Side-chain substitutions in a nanobody designed against a NIPSNAP domain-containing protein

The target was a NIPSNAP domain-containing protein from Sulfobacillus.

Target sequence: MTRYIVEFRTNPGEGDKAMGLFRQMKEYFKNQHQKTLEVFYQAFGAPGTFQAVMDFESLAQLETLANAIRKDPAYQRLSDEARRVFTADSFSTSVYYQV

Starting nanobody, numbered sequentially along the chain: EVQLVESGGGLVQAGESLRLSCAASGSISMILEMGWYRQPPGKQREGVAAITLLSQTGYAESVKGRFAISKANAKNTVYLQMNSLRPEDTAVYYCKVKTLRDDYWGQGTQVTVSS

Folding the sequences together gives this model.
């Protein structure tokens, strides 16, 4: 089990847009790639902080998905909508292996 | 070992555009995140734009709508298109690359915007 995690913060006042974006992203990955995207809000800690989590069978599967979505116009449209929602200095990207 | 080489900086007038490039080379494991930071004269380094492995992007409030980050994964290269430049964008711009193993920083490229 390979777990991809991105911790991030949303810009002030962008909460409703963020929720709509998370829903669209979840639908995209489920429908187009049979992948489950989970998003968690940090209930205690820094305000406006979230984690997006996706699990893979292997690191190679994660890389294959990354390559496939890079050229997909539908994903590019979602990413373009996201550019106003996320702050630049809040991304923390990690990969974990299950022990 | 990963080496980062920034290019594309220079002196321009307000309202003009520049495109920065950062090429990563060496023993590169999977790149999780690439980004641009800047250090204005006499100020602390600040984040400008970032792009993740799954191509999610984020921008500093001061550059939204003017700057665009993109990547060419086949070349391990990240770009920053800087449009409508202002004197306050004057800074040394640094590339940052986060891999599975470590974080790496470029040497910096000077961007100077005259009024």
């Amino acid at each position: 089990m390979t777990r991809y995690i991105v911790e991030f913060r949303t810009n002030p006042g962008e909460g409703d847009k963020a929720m709509g974006l998370f829903r669209q992203m979840k639908e995209y990955f489920k429908n187009q790639h049979q992948k489950t995207l989970e998003v968690f809000y940090q209930a205690f800690g820094a305000p406006g902080t979230f984690q997006a989590v996706m699990d893979f069978e292997s690191l190679a599967q994660l890389e294959t998905l990354a390559n496939a979505i890079r050229k997909d116009p539908a994903y590019q449209r979602l990413s373009d909508e996201a550019r106003r929602v996320f702050t630049a200095d809040s991304f923390s990207t990690s990969v974990y292996y299950q022990v | 070992e990963v080496q980062l080489v920034e290019s594309g900086g220079g002196l321009v007038q307000a309202g003009e555009s520049l495109r920065l490039s950062c090429a990563a080379s060496g023993s590169i494991s999977m790149i999780l995140e690439m980004g641009w930071y800047r250090q204005p004269p006499g100020k602390q380094r600040e984040g400008v734009a970032a792009i993740t492995l799954l191509s999610q992007t984020g921008y500093a409030e001061s550059v939204k709508g003017r700057f665009a980050i993109s990547k060419a994964n086949a070349k391990n290269t990240v770009y920053l298109q800087m449009n409508s430049l202002r004197p306050e964008d004057t800074a040394v711009y640094y590339c940052k690359v986060k891999t599975l193993r470590d974080d790496y920083w470029g040497q910096g490229t000077q961007v100077t915007v005259s009024s």

All structures and outcomes described here are computational predictions, and real binding may differ.

The first variant, M30H+G58V, altered a CDR1 methionine that lay against target L59 and E63 and a CDR2 glycine that grazed target F86, T87, A88 and F91. The pair was predicted to be severely damaging, and the starting design remained the template. No reliable binding mode emerged. Either the loss of a flexible nonpolar chain or crowding by valine could have been responsible.

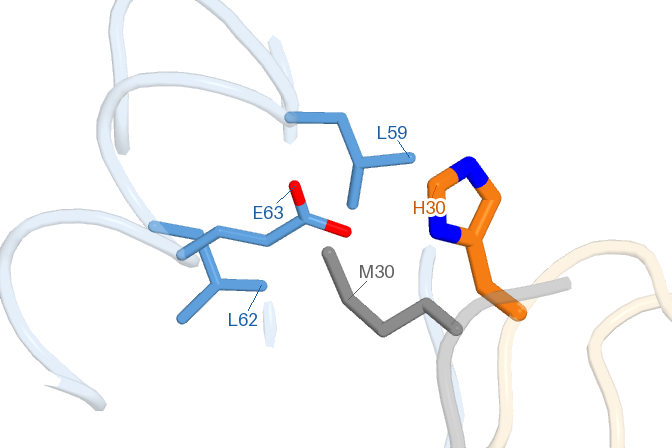
M30H beside target L59, L62 and E63, with the old side chain in gray, the new one in orange and target residues in blue. Dashes in these pictures mark polar contacts in a single prediction; the text follows the consensus of the predictions, so the two can differ.

G58S changed only the glycine beside the target's F86–F91 loop. It was predicted to be neutral and was not kept. Serine contacted target F86 and F91, binder Q56 reached target F86, and binder Y37 hydrogen-bonded to target D89. These gains may have been offset by the loss of a backbone hydrogen bond between binder Y59 and target F86.

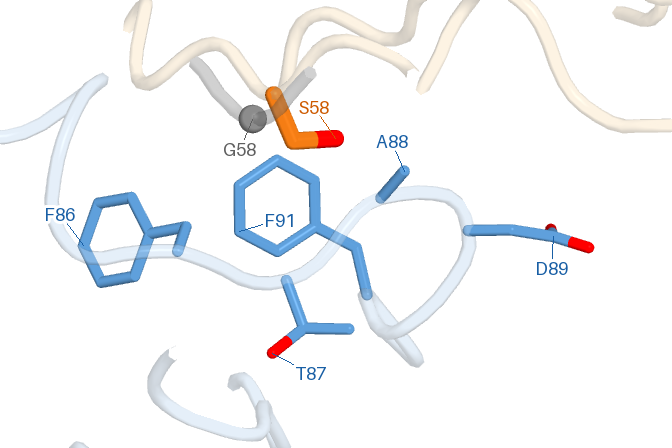
G58S with target F86, T87, A88, D89 and F91.

In CDR2, S55E+T57S replaced a serine whose backbone hydrogen-bonded to target S79 and a threonine in marginal contact with target S79, A82, R83, F86 and F91. Predicted binding was stronger, and the variant became the template. E55 kept the backbone bond and formed a salt bridge with target R70, while S57 stayed peripheral. Charge pairing was the likelier cause, particularly as binder K71 now lay near that arginine, although neither substitution was tested alone.

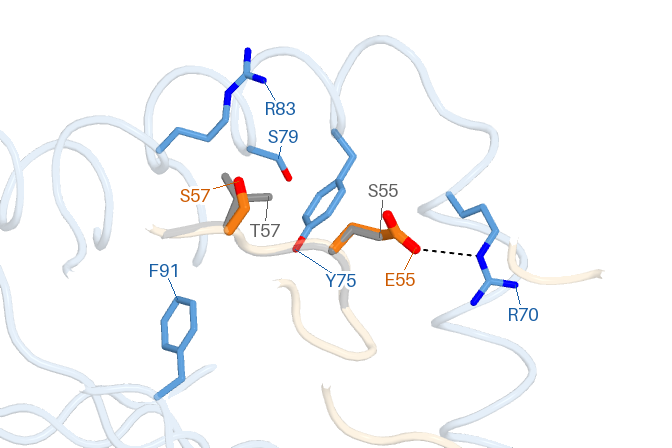
S55E+T57S with target R70, Y75, S79, R83 and F91.

E33R reversed the charge of a CDR1 glutamate that hydrogen-bonded to target T93. The change was predicted to be deleterious and was discarded. Arginine bonded instead to the backbone of target F91, while binder A50 lost its contact with that residue and binder K98 its bond to the backbone of target T93. The longer, positive side chain may have disturbed its neighbours.

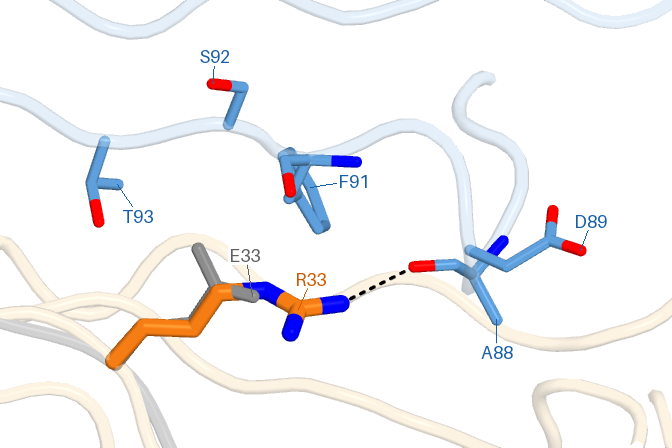
E33R with target A88, D89, F91, S92 and T93.

E33V exchanged the same glutamate, the partner of target T93, for a small nonpolar residue. Predicted binding was weaker than the template's. Valine touched T93 but could not hydrogen-bond through its side chain, and the bond from binder K98 again disappeared. Together, the two results suggested that position 33 suited a polar group of moderate length.

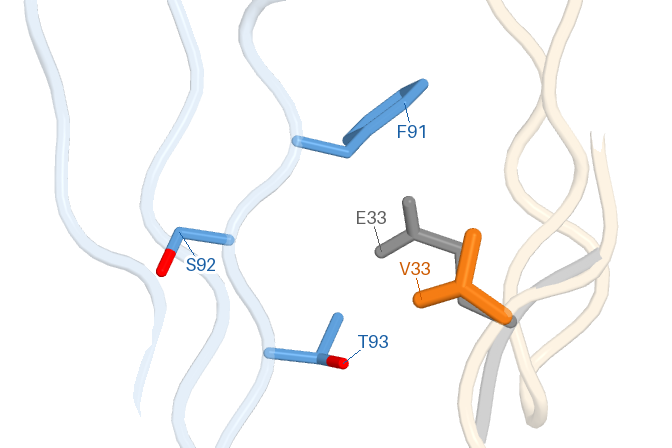
E33V with target F91, S92 and T93.

Q56I removed a CDR2 amide that hydrogen-bonded to target Y75 and S79. This was predicted to be advantageous and was carried forward. Isoleucine settled among target M25, S79, A82 and F86. Covering this largely nonpolar patch apparently outweighed the loss of the amide's bonds and of those from binder E55 to target S79 and binder K98 to target T93.

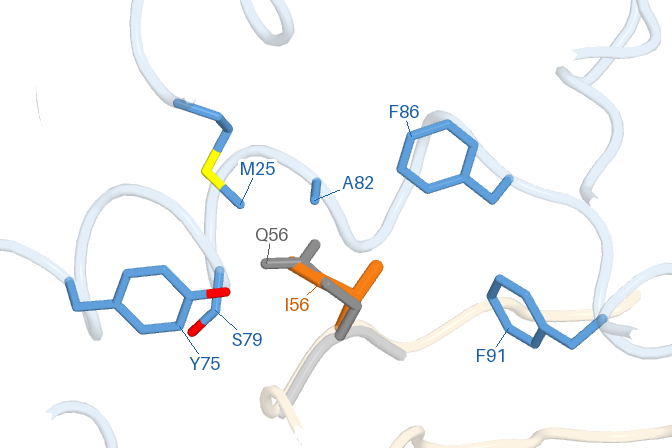
Q56I with target M25, Y75, S79, A82, F86 and F91.

L32F+A50F placed aromatic rings at a CDR1 site touching target T93 and V95 and a CDR2 site touching target F91. Predicted binding was much weaker, and neither was retained. F32 met target L59 and V95, and F50 target A88 and F91, but binder L53 lost target Y4 and binder Y59 lost its backbone bond to target F86. One or both rings may have wedged the surfaces apart.

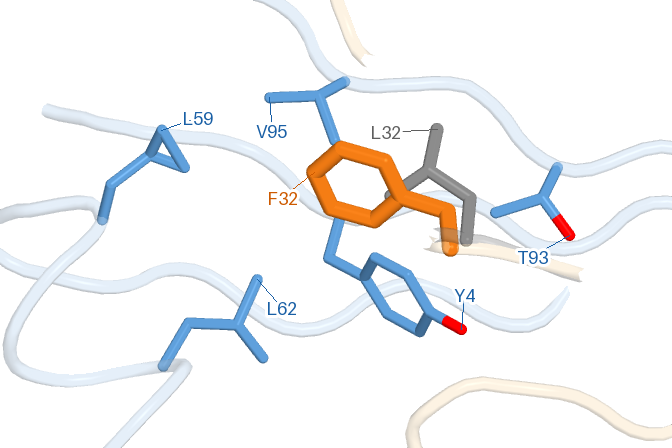
L32F with target Y4, L59, L62, T93 and V95.

L54F enlarged a CDR2 leucine that rested against target Y4, A66 and I69 and bonded through its backbone to target Y75. The substitution was predicted to be tolerated, without clear benefit, so the template was unchanged. The ring kept those contacts and reached target F29, L62 and L65, while the backbone of binder L53 bonded to target R70. The pocket seemed to have room, but the contacts did not explain the absence of a gain.

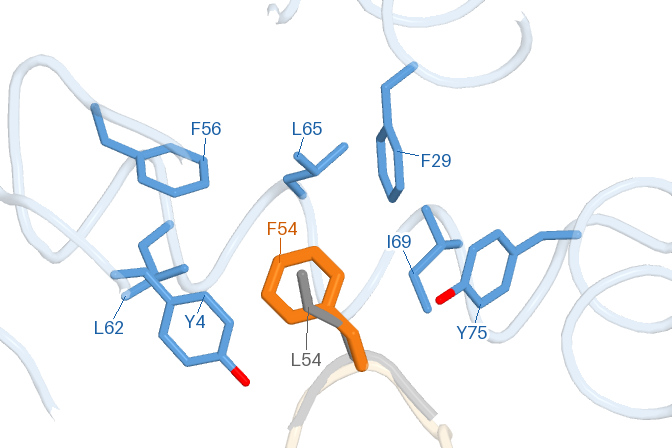
L54F with target Y4, F29, F56, L62, L65, I69 and Y75.

I56Y replaced the isoleucine lying among target M25, S79, A82 and F86. It was predicted to be highly deleterious, and isoleucine stayed. Tyrosine kept target M25 and F86 but traded S79 and A82 for V6 and F91, and the backbone bond from binder Y59 to target F86 was lost. The ring was probably too large, since losing that bond had been tolerated with G58S.

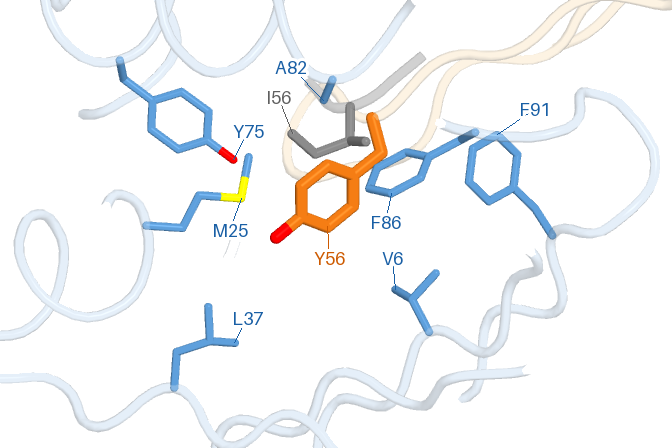
I56Y with target V6, M25, L37, Y75, A82, F86 and F91.

L32T+E33Q+L54F+D103T spanned all three CDRs. In the template, L32 touched target T93 and V95, E33 bonded to target T93, L54 occupied the pocket by target Y4, A66 and I69, and D103 had no steady partner. The combination was predicted to be beneficial and became the template. T32 hydrogen-bonded to target T93, Q33 bonded to the backbone of target F91, and binder K98 regained its bond to the T93 backbone. F54 repeated its earlier contacts, and T103 remained unengaged. Because L54F alone had been neutral, the polar network was a plausible source of the gain, though no single substitution could be credited.

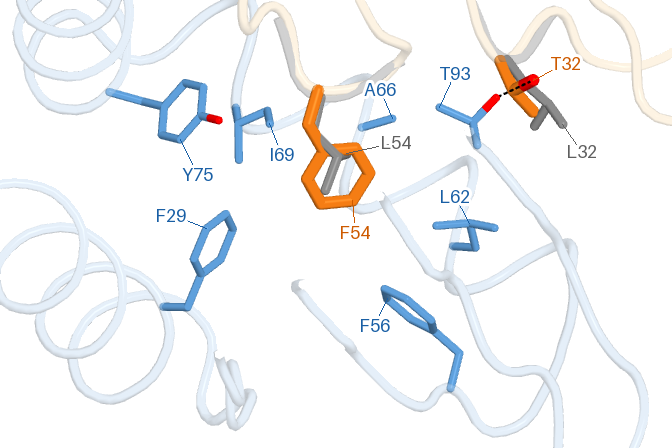
L54F and L32T with target F29, F56, L62, A66, I69, Y75 and T93.

M30N+F54V shortened both the methionine against target L59, L62 and E63 and the ring in the pocket lined by target Y4, F29, L65 and I69. Predicted binding fell sharply, and the template stood. The nanobody could not be placed with confidence, possibly because too much hydrophobic contact had been removed at one or both sites.

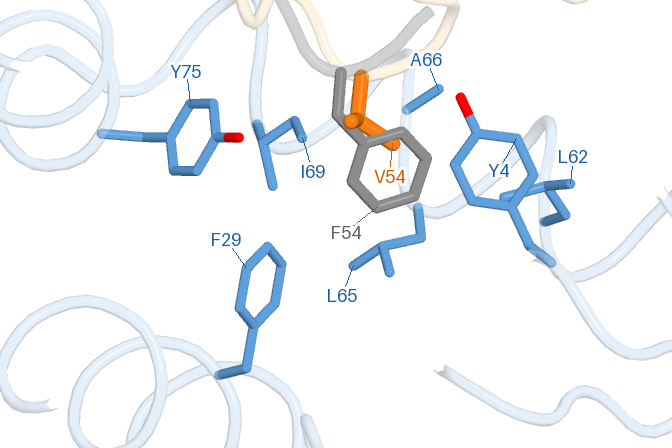
F54V with target Y4, F29, L62, L65, A66, I69 and Y75.

M30L offered a branched, still nonpolar replacement for the methionine beside target L59, L62 and E63. Predicted binding was essentially unchanged, and methionine was retained. Leucine touched only E63, while binder Q33 gained a bond to target T93. Either that bond compensated or the lost contacts mattered little.

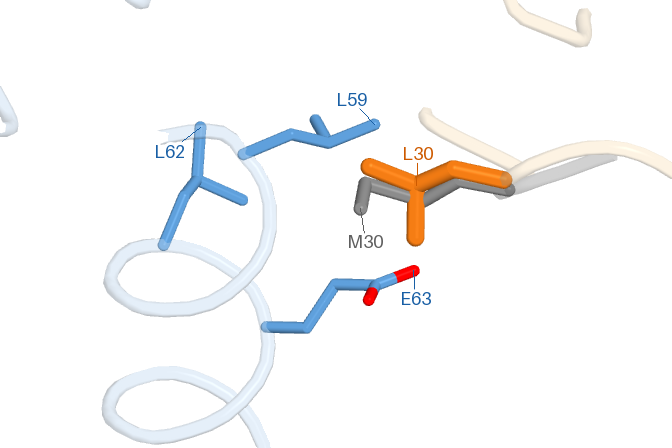
M30L with target L59, L62 and E63.

S57T+G58H+K98L+L100I changed two CDR2 residues that skirted target F86 and F91, together with the CDR3 lysine bonded to the backbone of target T93 and the CDR3 leucine against target L59 and V95. The set was predicted to be very damaging and was dropped. No dependable complex was obtained. Bulk at position 58 and loss of the lysine's bond were both plausible causes.

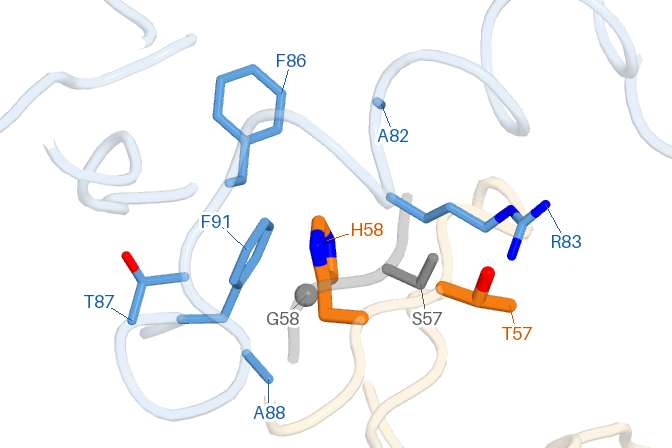
G58H and S57T with target A82, R83, F86, T87, A88 and F91.

T99D introduced a negative charge at a CDR3 position with no persistent target contact. It was predicted to be advantageous and entered the template. Aspartate likewise found no steady partner, and binder M30 lost target L62, so the contacts did not account for the gain. An indirect effect on loop shape or local charge was possible.

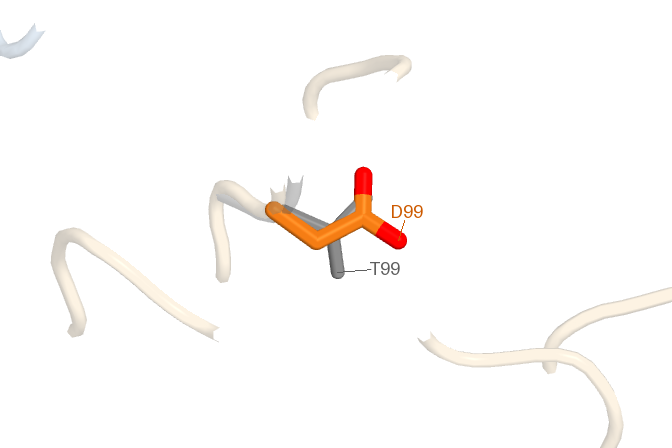
T99D, with no target residue close enough to be drawn.

A50W+F54A+E55W+K98M replaced the alanine against target F91, the ring in the hydrophobic pocket (now also touching target M54), the glutamate paired with target R70 and the lysine bonded to target T93. Predicted binding was far weaker, and the variant was set aside. Its position on the target was uncertain. Emptying the pocket, removing polar interactions and adding two bulky rings could each have contributed.

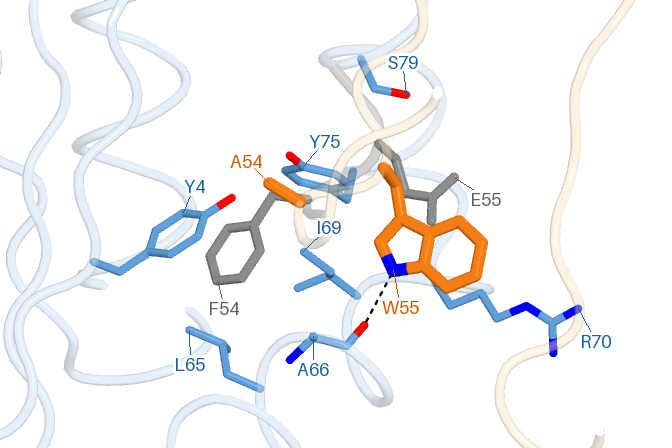
F54A and E55W with target Y4, L65, A66, I69, R70, Y75 and S79.

L53P+G58E altered a CDR2 leucine that contacted target Y4, L62 and A66 and bonded through its backbone to target R70, along with the glycine by the target's F86–F91 loop. This pair was predicted to be strongly deleterious and was not adopted. No well-defined complex resulted. Proline may have distorted CDR2, or glutamate may have fitted poorly against the target loop.

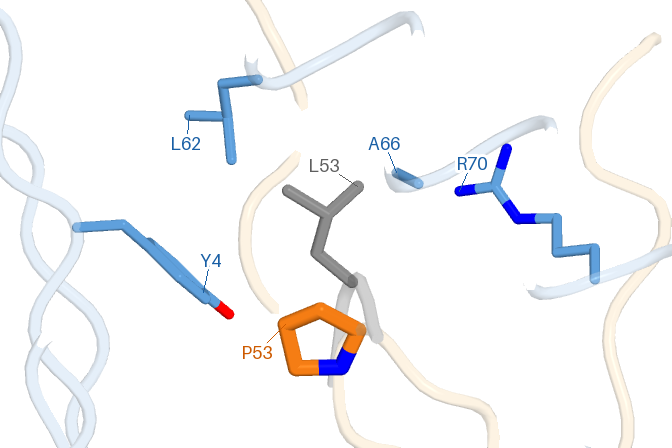
L53P, laid onto the earlier design's pose, with target Y4, L62, A66 and R70.

L53I+G58Y+Y59F+L100Y changed the same leucine and glycine, as well as binder Y59, which engaged target R83 and F86, and binder L100, which met target L59 and V95. A large loss of binding was predicted, leaving the template in place. Again no trustworthy arrangement was found. Every variant with a residue larger than serine at position 58 had behaved this way, suggesting limited space, although each carried other substitutions.

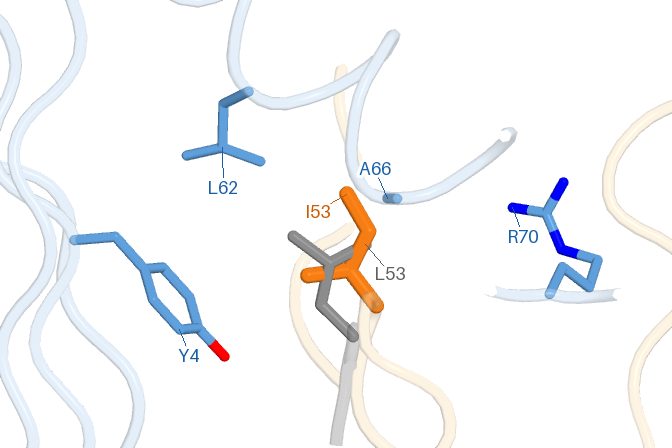
L53I with target Y4, L62, A66 and R70.

K98L changed only the CDR3 lysine that bonded to the backbone of target T93. Even alone, it was predicted to be severely damaging, and lysine was kept. Leucine merely brushed T93, and binder F54 lost target M54, although binder M30 regained target L62. The lysine's reach and charged amine probably mattered in this template, perhaps beyond the bond itself, which Q56I had lost while still improving the prediction.

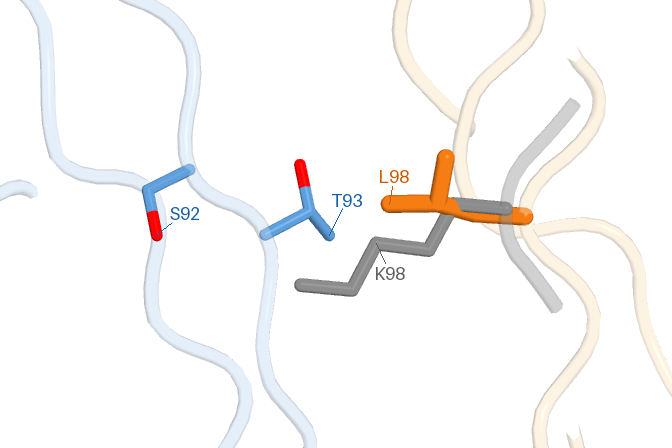
K98L with target S92 and T93.

The best design was therefore the template established by T99D. It carried L32T+E33Q+L54F+S55E+Q56I+T57S+T99D+D103T, had a confidently modelled interface, and was predicted to bind far more strongly than the starting nanobody.

Final sequence: EVQLVESGGGLVQAGESLRLSCAASGSISMITQMGWYRQPPGKQREGVAAITLFEISGYAESVKGRFAISKANAKNTVYLQMNSLRPEDTAVYYCKVKDLRDTYWGQGTQVTVSS

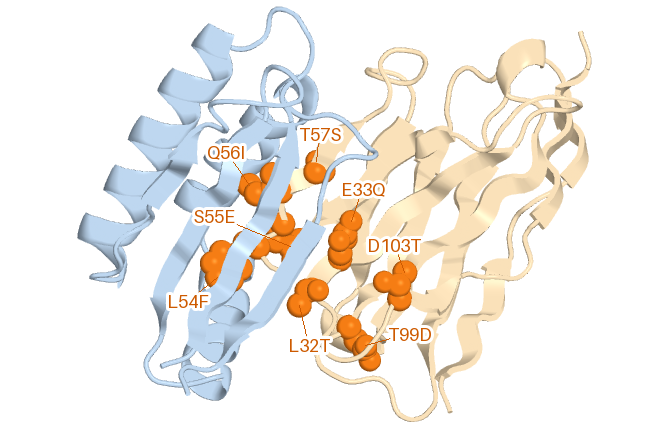
The final complex, with the target in pale blue, the binder in pale orange and side chains that differ from the start as orange spheres.

Overall, the predictions favored a hydrophobic CDR2 centre bordered by polar contacts. Binder L53 and a leucine or phenylalanine at position 54 covered the surface around target Y4, L62, A66 and I69, while isoleucine at 56 suited the patch by target A82 and F86. At the edges, binder E55 paired with target R70, binder Y59 bonded to the backbone of target F86, and the nonpolar binder residues M30 and L100 lay against target L59. Along target F91 and T93, the preferred binder residues were the hydrogen-bonding T32, Q33 and K98, with aspartate favored at 99 for no evident structural reason.

The predictions disfavored arginine or valine at binder position 33, tyrosine at 56 and leucine at 98. With less certainty, because the evidence came from combined substitutions, they also argued against small residues at 54, aromatic rings at 32 and 50, and anything larger than serine at 58.